Interviewer: The target is an AlpA family phage regulatory protein from Alphaproteobacteria.

Target sequence: MISEHVFNDGFVRLSSILGPDGPIPISRSSWWQGVRDGRFPAPLKIGPRTTVWRVSEVSALIDQLQDEIVPHNDQNSPPANSSELKEG

Starting nanobody: QVQLQESGGGLVQAGGSLRLSCAASGITVRLSDVAWYRQTPGKQRERIAIIYLDDGIDYVDSVKGRFTISRDDAKNTMYLQMNSLIPEDTAVYYCNLAHFSGGGVTDFWGRGTQVTVSS

This is the structural model for those sequences.
């Protein structure tokens, strides 16, 4: 176990984002559509065959998605958790 | 300057095969999402096959098992092998590259190539 946040930021591969234990359990196609639409963070290449995302950007997305899960109308959904709603 | 040049379209009998090619210049295929789209008259343009930047591959159900997307990094070219063609595959086919840089994405499109499958 790496001591958490000893580094300012880190990188993860897609399997860590979407995988069985990943924080955003959507399909690969849904993820890449979000990336293409600008809704999800853009990938980075740290080698020709190594595509990663910044942990900080994935975390920000999680916060945003928590806000979007909150129902717009009230009653049987959790509160919105966009980054602004999460902070407020 | 980015240019995408499609080739390989045409008229083919049902049950036949075609191979579409898309040669790219000014952009590196290996560093992009690469995809094929098609559009039939009166319908929305549809992405039918994609190789994502992380090398994952997806197809829509209507072409799965019949079409194969691939790329040749040395030739900076992507391909769509189309087998067992049916009249419903008649469409204009477009290649697409999505390039990720500077925290954003830019799409580049070919001009399209007509595929016509006669019954």
């Amino acid at each position: 176990m790496i001591s958490e946040h000893v580094f300012n930021d880190g990188f993860v591969r897609l399997s860590s984002i979407l995988g069985p234990d990943g924080p955003i359990p959507i399909s690969r196609s849904s993820w890449w559509q979000g990336v293409r639409d600008g809704r999800f963070p853009a990938p980075l290449k740290i080698g020709p065959r190594t595509t990663v995302w910044r942990v900080s950007e994935v975390s920000a997305l999680i916060d945003q998605l928590q806000d979007e899960i909150v129902p717009h109308n009230d009653q049987n959904s959790p509160p919105a958790n966009s980054s602004e709603l999460k902070e407020g | 300057q980015v240019q995408l040049q499609e080739s390989g379209g045409g008229l083919v009998q049902a049950g036949g095969s075609l191979r579409l090619s898309c040669a790219a210049s000014g952009i590196t295929v290996r560093l992009s999402d690469v995809a094929w789209y098609r559009q039939t008259p009166g319908k929305q343009r549809e992405r039918i096959a994609i190789i994502y930047l992380d090398d994952g591959i997806d197809y829509v159900d209507s072409v799965k098992g019949r079409f194969t997307i691939s790329r040749d990094d040395a030739k900076n070219t992507m391909y769509l092998q189309m087998n067992s063609l049916i009249p419903e595959d008649t469409a204009v086919y477009y290649c697409n590259l999505a390039h990720f840089s500077g925290g954003g994405v830019t799409d580049f499109w070919g001009r399209g190539t007509q595929v016509t499958v006669s019954s």

Designer: All structures and binding changes here are computed predictions, not observations.

Interviewer: Numbering each chain sequentially, do the binder swaps Y52->K and F100->L damage the interface?

Designer: Yes, predicted binding suffers, so the starting design remains the current lead. Its Y52, in CDR2, lies against target R28 and W32, and its F100, in CDR3, against target W32, V35 and P43. The mutant cannot be placed reliably, perhaps because W32 loses two aromatic partners.

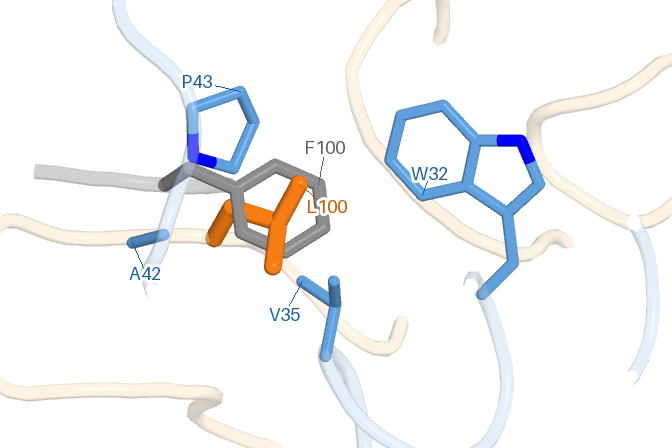
F100->L is shown with the old side chain gray, the new one orange, and target W32, V35, A42 and P43 blue. Only one of the repeated predictions is pictured each time, with dashes for its possible hydrogen bonds; a bond that most other predictions lack is treated as absent in the text.

Interviewer: Is the target bound less tightly after F100->H and G103->S?

Designer: No, it is predicted to be bound far more tightly, and this becomes the current lead. The smaller, more polar histidine ring keeps target W32 and P43 but lets go of V35. Binder position 103 has no stable contact before or after. The contacts don't explain the gain, and neither swap can take sole credit.

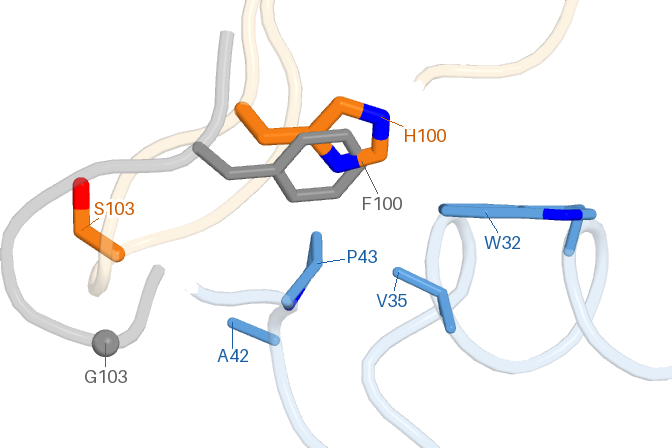
F100->H and G103->S appear with target W32, V35, A42 and P43.

Interviewer: Suppose I claim that adding V29->I and R30->N makes a better binder. Agree or disagree?

Designer: Agree, modelled binding is better, and both CDR1 swaps join the current lead. Binder R30 rests on target P48, close to the equally positive R49, whereas N30 only grazes target K45. Relief of repulsion may help, though position 29 could also contribute despite making no lasting target contact in either form.

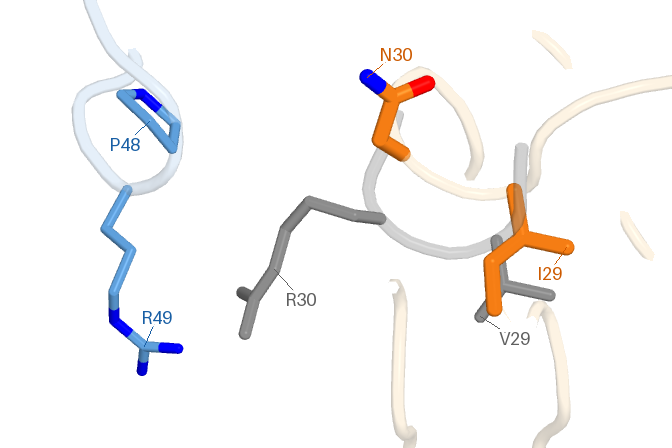
R30->N and V29->I appear with target P48 and R49.

Interviewer: Is G56->Q with H100->V an upgrade?

Designer: No, it's a large predicted downgrade. In the current lead, G56 in CDR2 brushes target R28 and H100 sits against target W32 and P43. The mutant has no dependable pose. Valine may be too short to replace the ring, or glutamine may fit poorly where glycine sits.

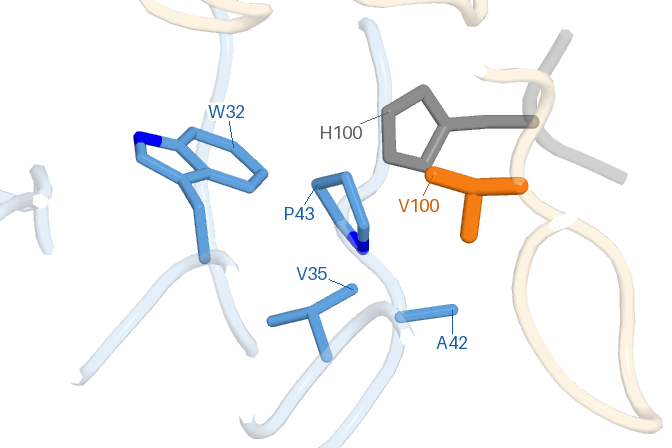
H100->V is shown beside target W32, V35, A42 and P43.

Interviewer: Do D55->Y and H100->W improve complementarity?

Designer: No, computed binding worsens sharply. Binder Y55 leans on target R49, which D55 hardly reaches, and W100 adds target V35 and R36 to histidine's contacts. But R36 loses its packing with binder V105 and its salt bridge to D107, pairing instead with D33 near the binder's positive R47. That rearrangement may cost more than the added bulk gains.

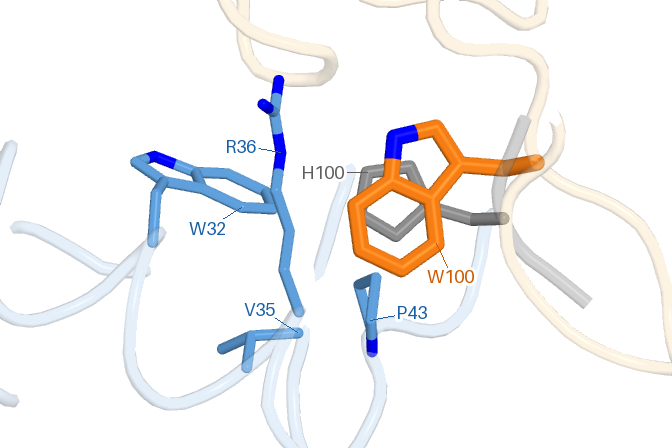
H100->W is shown beside target W32, V35, R36 and P43.

Interviewer: Does binding get worse or better with D58->S and A98->Y?

Designer: Much worse, the prediction says, with no trustworthy placement. Serine removes the CDR2 charge that pairs with target R28. In CDR3, tyrosine replaces an alanine that just reaches target R36, so crowding is another possible cause.

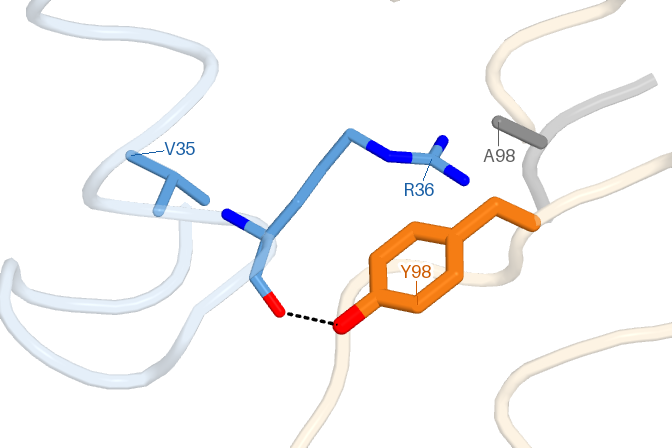
A98->Y appears with target V35 and R36.

Interviewer: Do D54->V and A98->Q harm the interface?

Designer: Yes, binding is expected to suffer badly. Binder D54 nestles against target W32 and T51, while A98 skims target R36. Branched valine or longer glutamine might not fit those spaces, but the mutant's pose is too uncertain to tell.

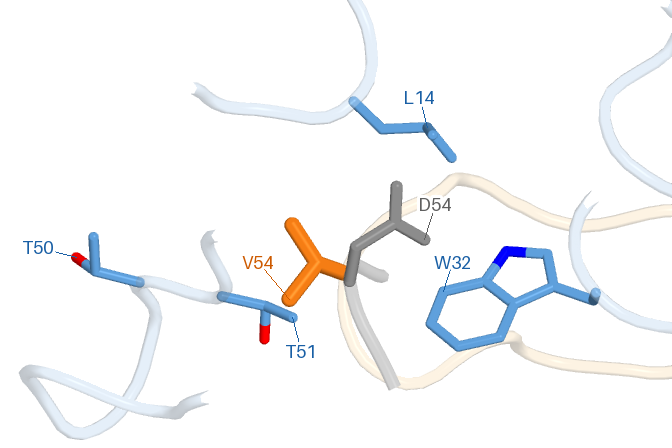
D54->V is overlaid on the earlier design's pose, with target L14, W32, T50 and T51.

Interviewer: Do Y52->L and D54->N loosen the hold on the target?

Designer: Yes, the predicted hold is far looser, and no convincing pose emerges. Both original residues press on target W32, with Y52 also meeting target R28 and D54 target T51. Asparagine roughly preserves aspartate's shape, so I suspect the missing ring, the missing charge, or both.

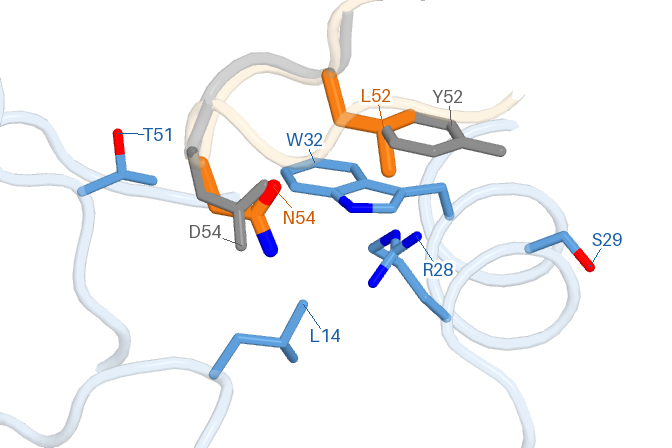
Y52->L and D54->N are overlaid on the earlier design's pose, with target R28, W32 and T51.

Interviewer: Say S101->G with D107->Y binds better than the current lead. Do you agree?

Designer: I disagree; it is modelled to bind worse. In CDR3, glycine gives up serine's faint contact with target A42. Tyrosine lies against target R36 but cannot replace aspartate's salt bridge, and R36 pairs with binder D33, near positive binder R47. That may be a poorer setting for its charge.

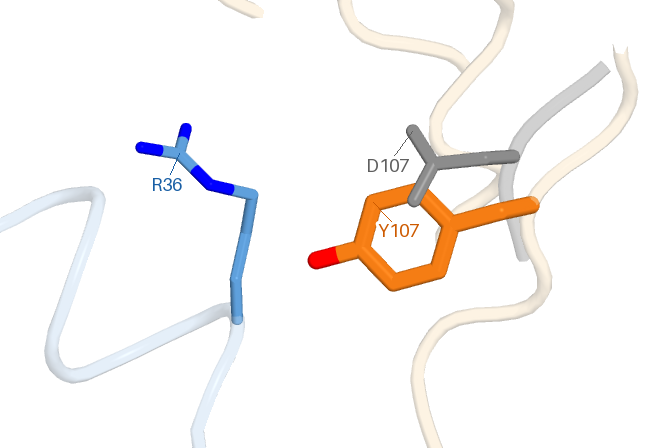
D107->Y is shown beside target R36.

Interviewer: Would you call D33->N with V105->A an upgrade?

Designer: No, a steep downgrade in predicted binding. The current lead's D33, in CDR1, lightly touches target W32, and its V105, in CDR3, supports target R36. Alanine offers less hydrophobic surface and asparagine removes a charge, but without a credible mutant pose the cause stays open.

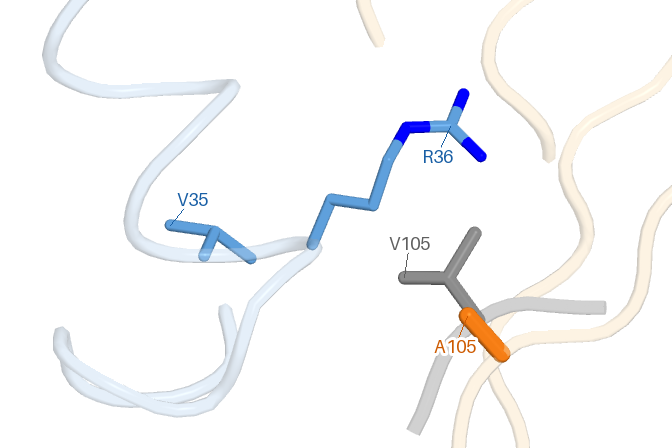
V105->A is overlaid on the earlier design's pose, with target V35 and R36.

Interviewer: Do N30->G and L53->T improve the fit?

Designer: No, modelled binding is far worse. Binder L53, in CDR2, packs against target W32, P43, K45 and T51, with a backbone hydrogen bond to T51. Threonine has backbone bonds to K45 and T51 but loses that packing, which probably matters. Target R28 also loses its backbone bond with binder I57 and its salt bridge with D58. Binder G30 grazes target K45, as N30 does, plus P48.

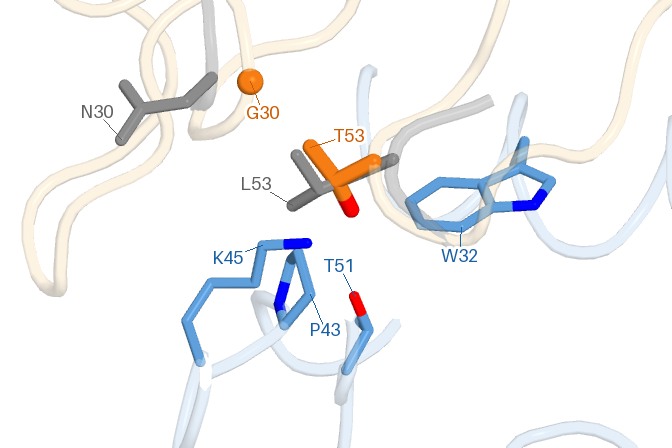
L53->T and N30->G appear with target W32, P43, K45 and T51.

Interviewer: Is binding better or worse with Y52->R and G56->N?

Designer: Far worse, by prediction. Binder R52 keeps target W32 but loses tyrosine's contact with R28, plausibly for want of a ring, and like charges may add to the problem. Binder N56 meets R28 more fully than glycine does, yet the backbone hydrogen bond from binder I57 to R28 disappears.

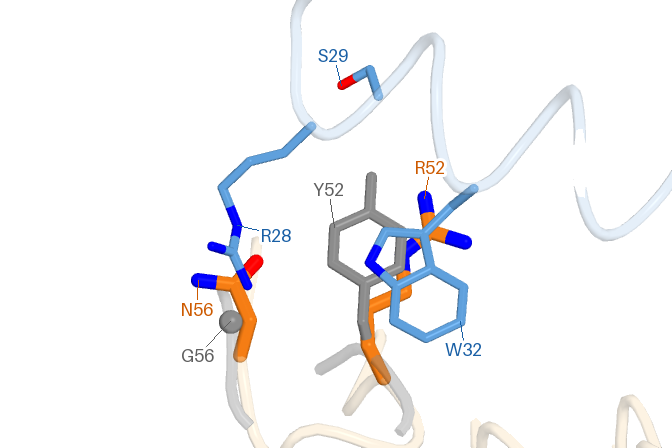
Y52->R and G56->N appear with target R28, S29 and W32.

Interviewer: Can you tell me whether L31->H and Y52->L damage the interface?

Designer: Yes, computed binding suffers greatly. In CDR1, H31 rests on target K45 as leucine does. Binder L52 retains target W32 but not R28, and binder I57 again loses its bond to R28. I infer that tyrosine's broad ring helps span both target residues.

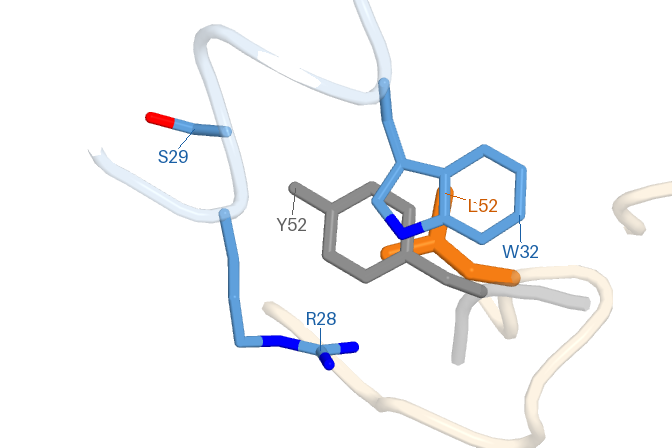
Y52->L is shown beside target R28, S29 and W32.

Interviewer: Is the target held less tightly after L53->Q and D55->K?

Designer: Yes, far less tightly in the prediction, which settles on no clear pose. Glutamine puts a polar group where leucine fits among target W32, P43, K45 and T51. Lysine reverses a charge at the edge of target R49. Either could be unfavorable.

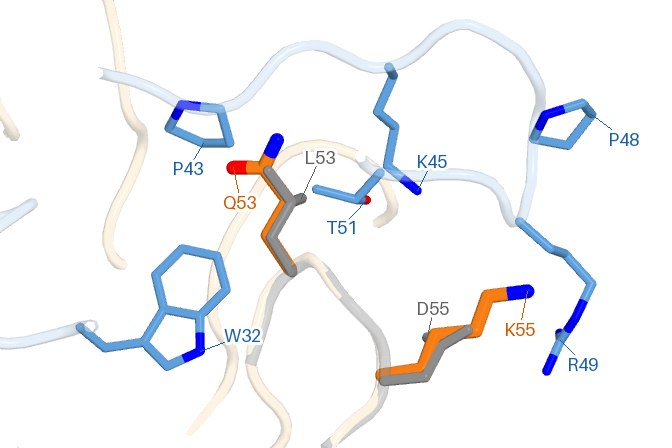
L53->Q and D55->K are overlaid on the earlier design's pose, with target W32, P43, K45, R49 and T51.

Interviewer: My claim is that Y52->D with D54->E beats the current lead. Agree or disagree?

Designer: Disagree; expected binding is much worse, and the placement is unreliable. Aspartate removes the ring covering target R28 and W32, and glutamate lengthens the side chain against target W32 and T51. Extra negative charge near R28 apparently doesn't make up for those changes in shape.

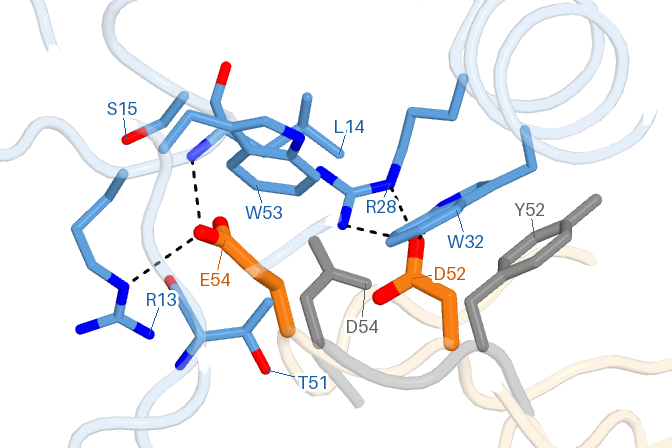
D54->E and Y52->D appear with target L14, R28, W32 and T51.

Interviewer: Is L53->F with S101->G a step up?

Designer: No, it's a predicted step down. Phenylalanine keeps all four of leucine's packing partners, but the backbone hydrogen bond moves from target T51 to K45. Glycine drops the light touch on target A42, and target R36 pairs with binder D33 near binder R47. Hydrophobic bulk may preserve much of the fit, though either swap could cause the decline.

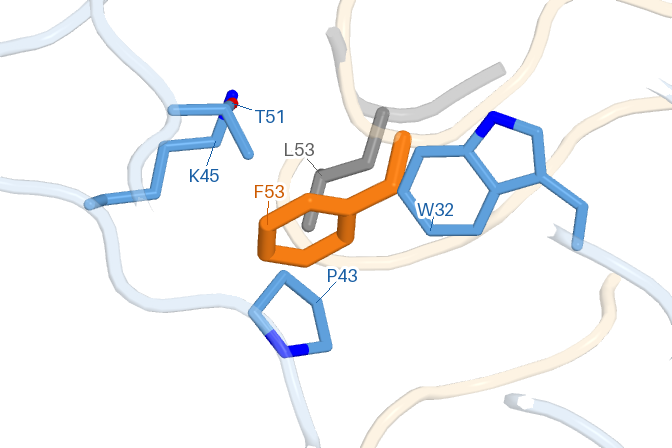
L53->F is shown beside target W32, P43, K45 and T51.

Interviewer: Do the surfaces match better with L53->I and D54->M?

Designer: No, computed binding falls steeply, leaving no well-defined pose. Both original residues sit against target W32 and T51, with leucine also reaching P43 and K45. Isoleucine branches nearer the backbone and methionine is longer than aspartate, suggesting that hydrophobicity alone isn't enough here.

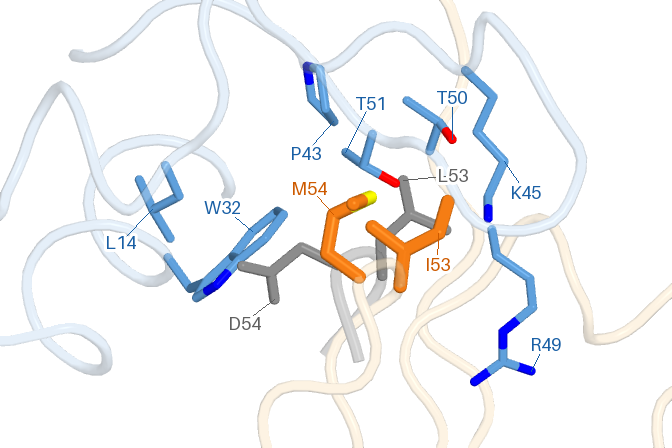
L53->I and D54->M are overlaid on the earlier design's pose, with target W32, P43, K45 and T51.

Interviewer: Which way does binding go with L31->V and D33->F?

Designer: It is predicted to get far worse. Binder F33 presses on target W32, V35 and R36, where aspartate only skims W32, and the pose shifts. Binder R47 hydrogen-bonds to target Q33 but nears positive R36, which bonds to binder N96. Meanwhile, V31 loses leucine's contact with target K45, and binder L53 loses K45 and T51, backbone bond included. The new contacts seem to come at the expense of more useful ones.

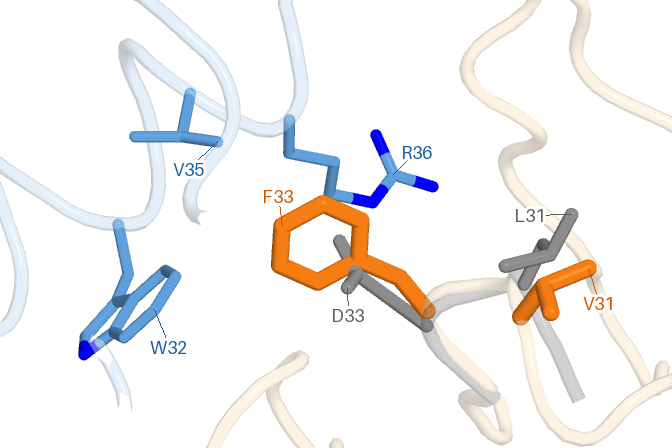
D33->F and L31->V appear with target W32, V35 and R36, the old binder overlaid on the new pose.

Interviewer: Do L31->F and V105->L hurt the interface?

Designer: Yes, modelled binding suffers. Binder F31 keeps target K45 and adds L44, while L105 lies against target R36 as valine does. These contacts don't account for the decline.

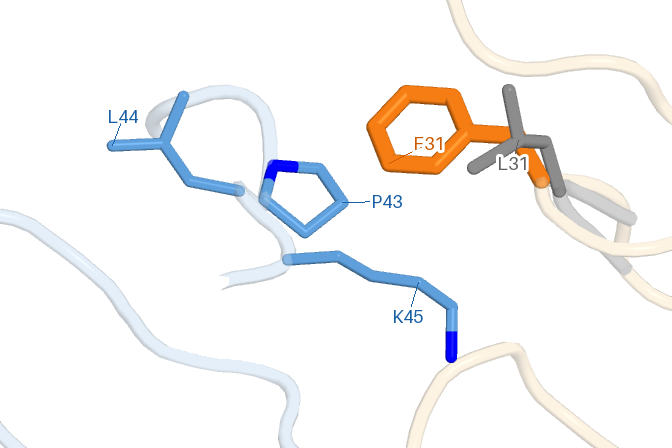
L31->F is shown beside target P43, L44 and K45.

Interviewer: Which design comes out best overall?

Designer: The one carrying V29->I, R30->N, F100->H and G103->S. It is predicted to bind far better than the start, with moderate confidence in its interface.

Final nanobody: QVQLQESGGGLVQAGGSLRLSCAASGITINLSDVAWYRQTPGKQRERIAIIYLDDGIDYVDSVKGRFTISRDDAKNTMYLQMNSLIPEDTAVYYCNLAHHSGSGVTDFWGRGTQVTVSS

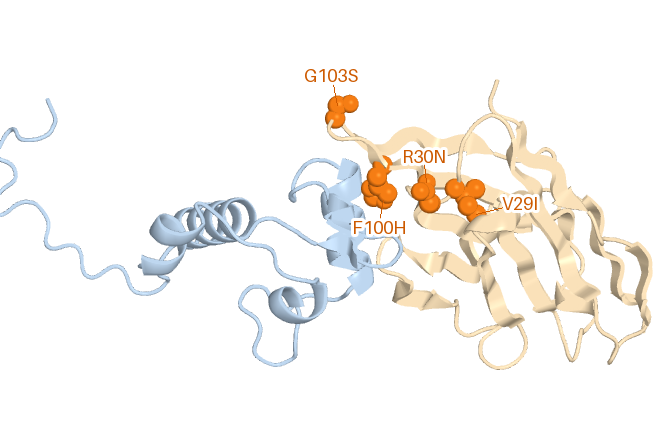
The whole final complex shows the target pale blue, the binder pale orange, and side chains that differ from the start as orange spheres.

Interviewer: What does this target want from a binder?

Designer: The predictions favor surrounding target W32 with closely fitted binder side chains: aromatic tyrosine at 52, hydrophobic leucine at 53, short aspartate at 54 and a compact histidine ring at 100. They also favor giving target R28 and R36 both packing and an acidic partner. Binder Y52, D58 and the I57 backbone serve R28, while V105 and D107 serve R36. Binder L31 covers target K45, and neutral asparagine at binder position 30 avoids a like charge near target R49.

Because the swaps come in pairs, these individual preferences are inferences. The predictions argue against removing the ring at 52, reshaping 53 or 54, dropping the acids at 58 or 107, and adding bulk at 33 or 100 that gains contacts while displacing existing ones.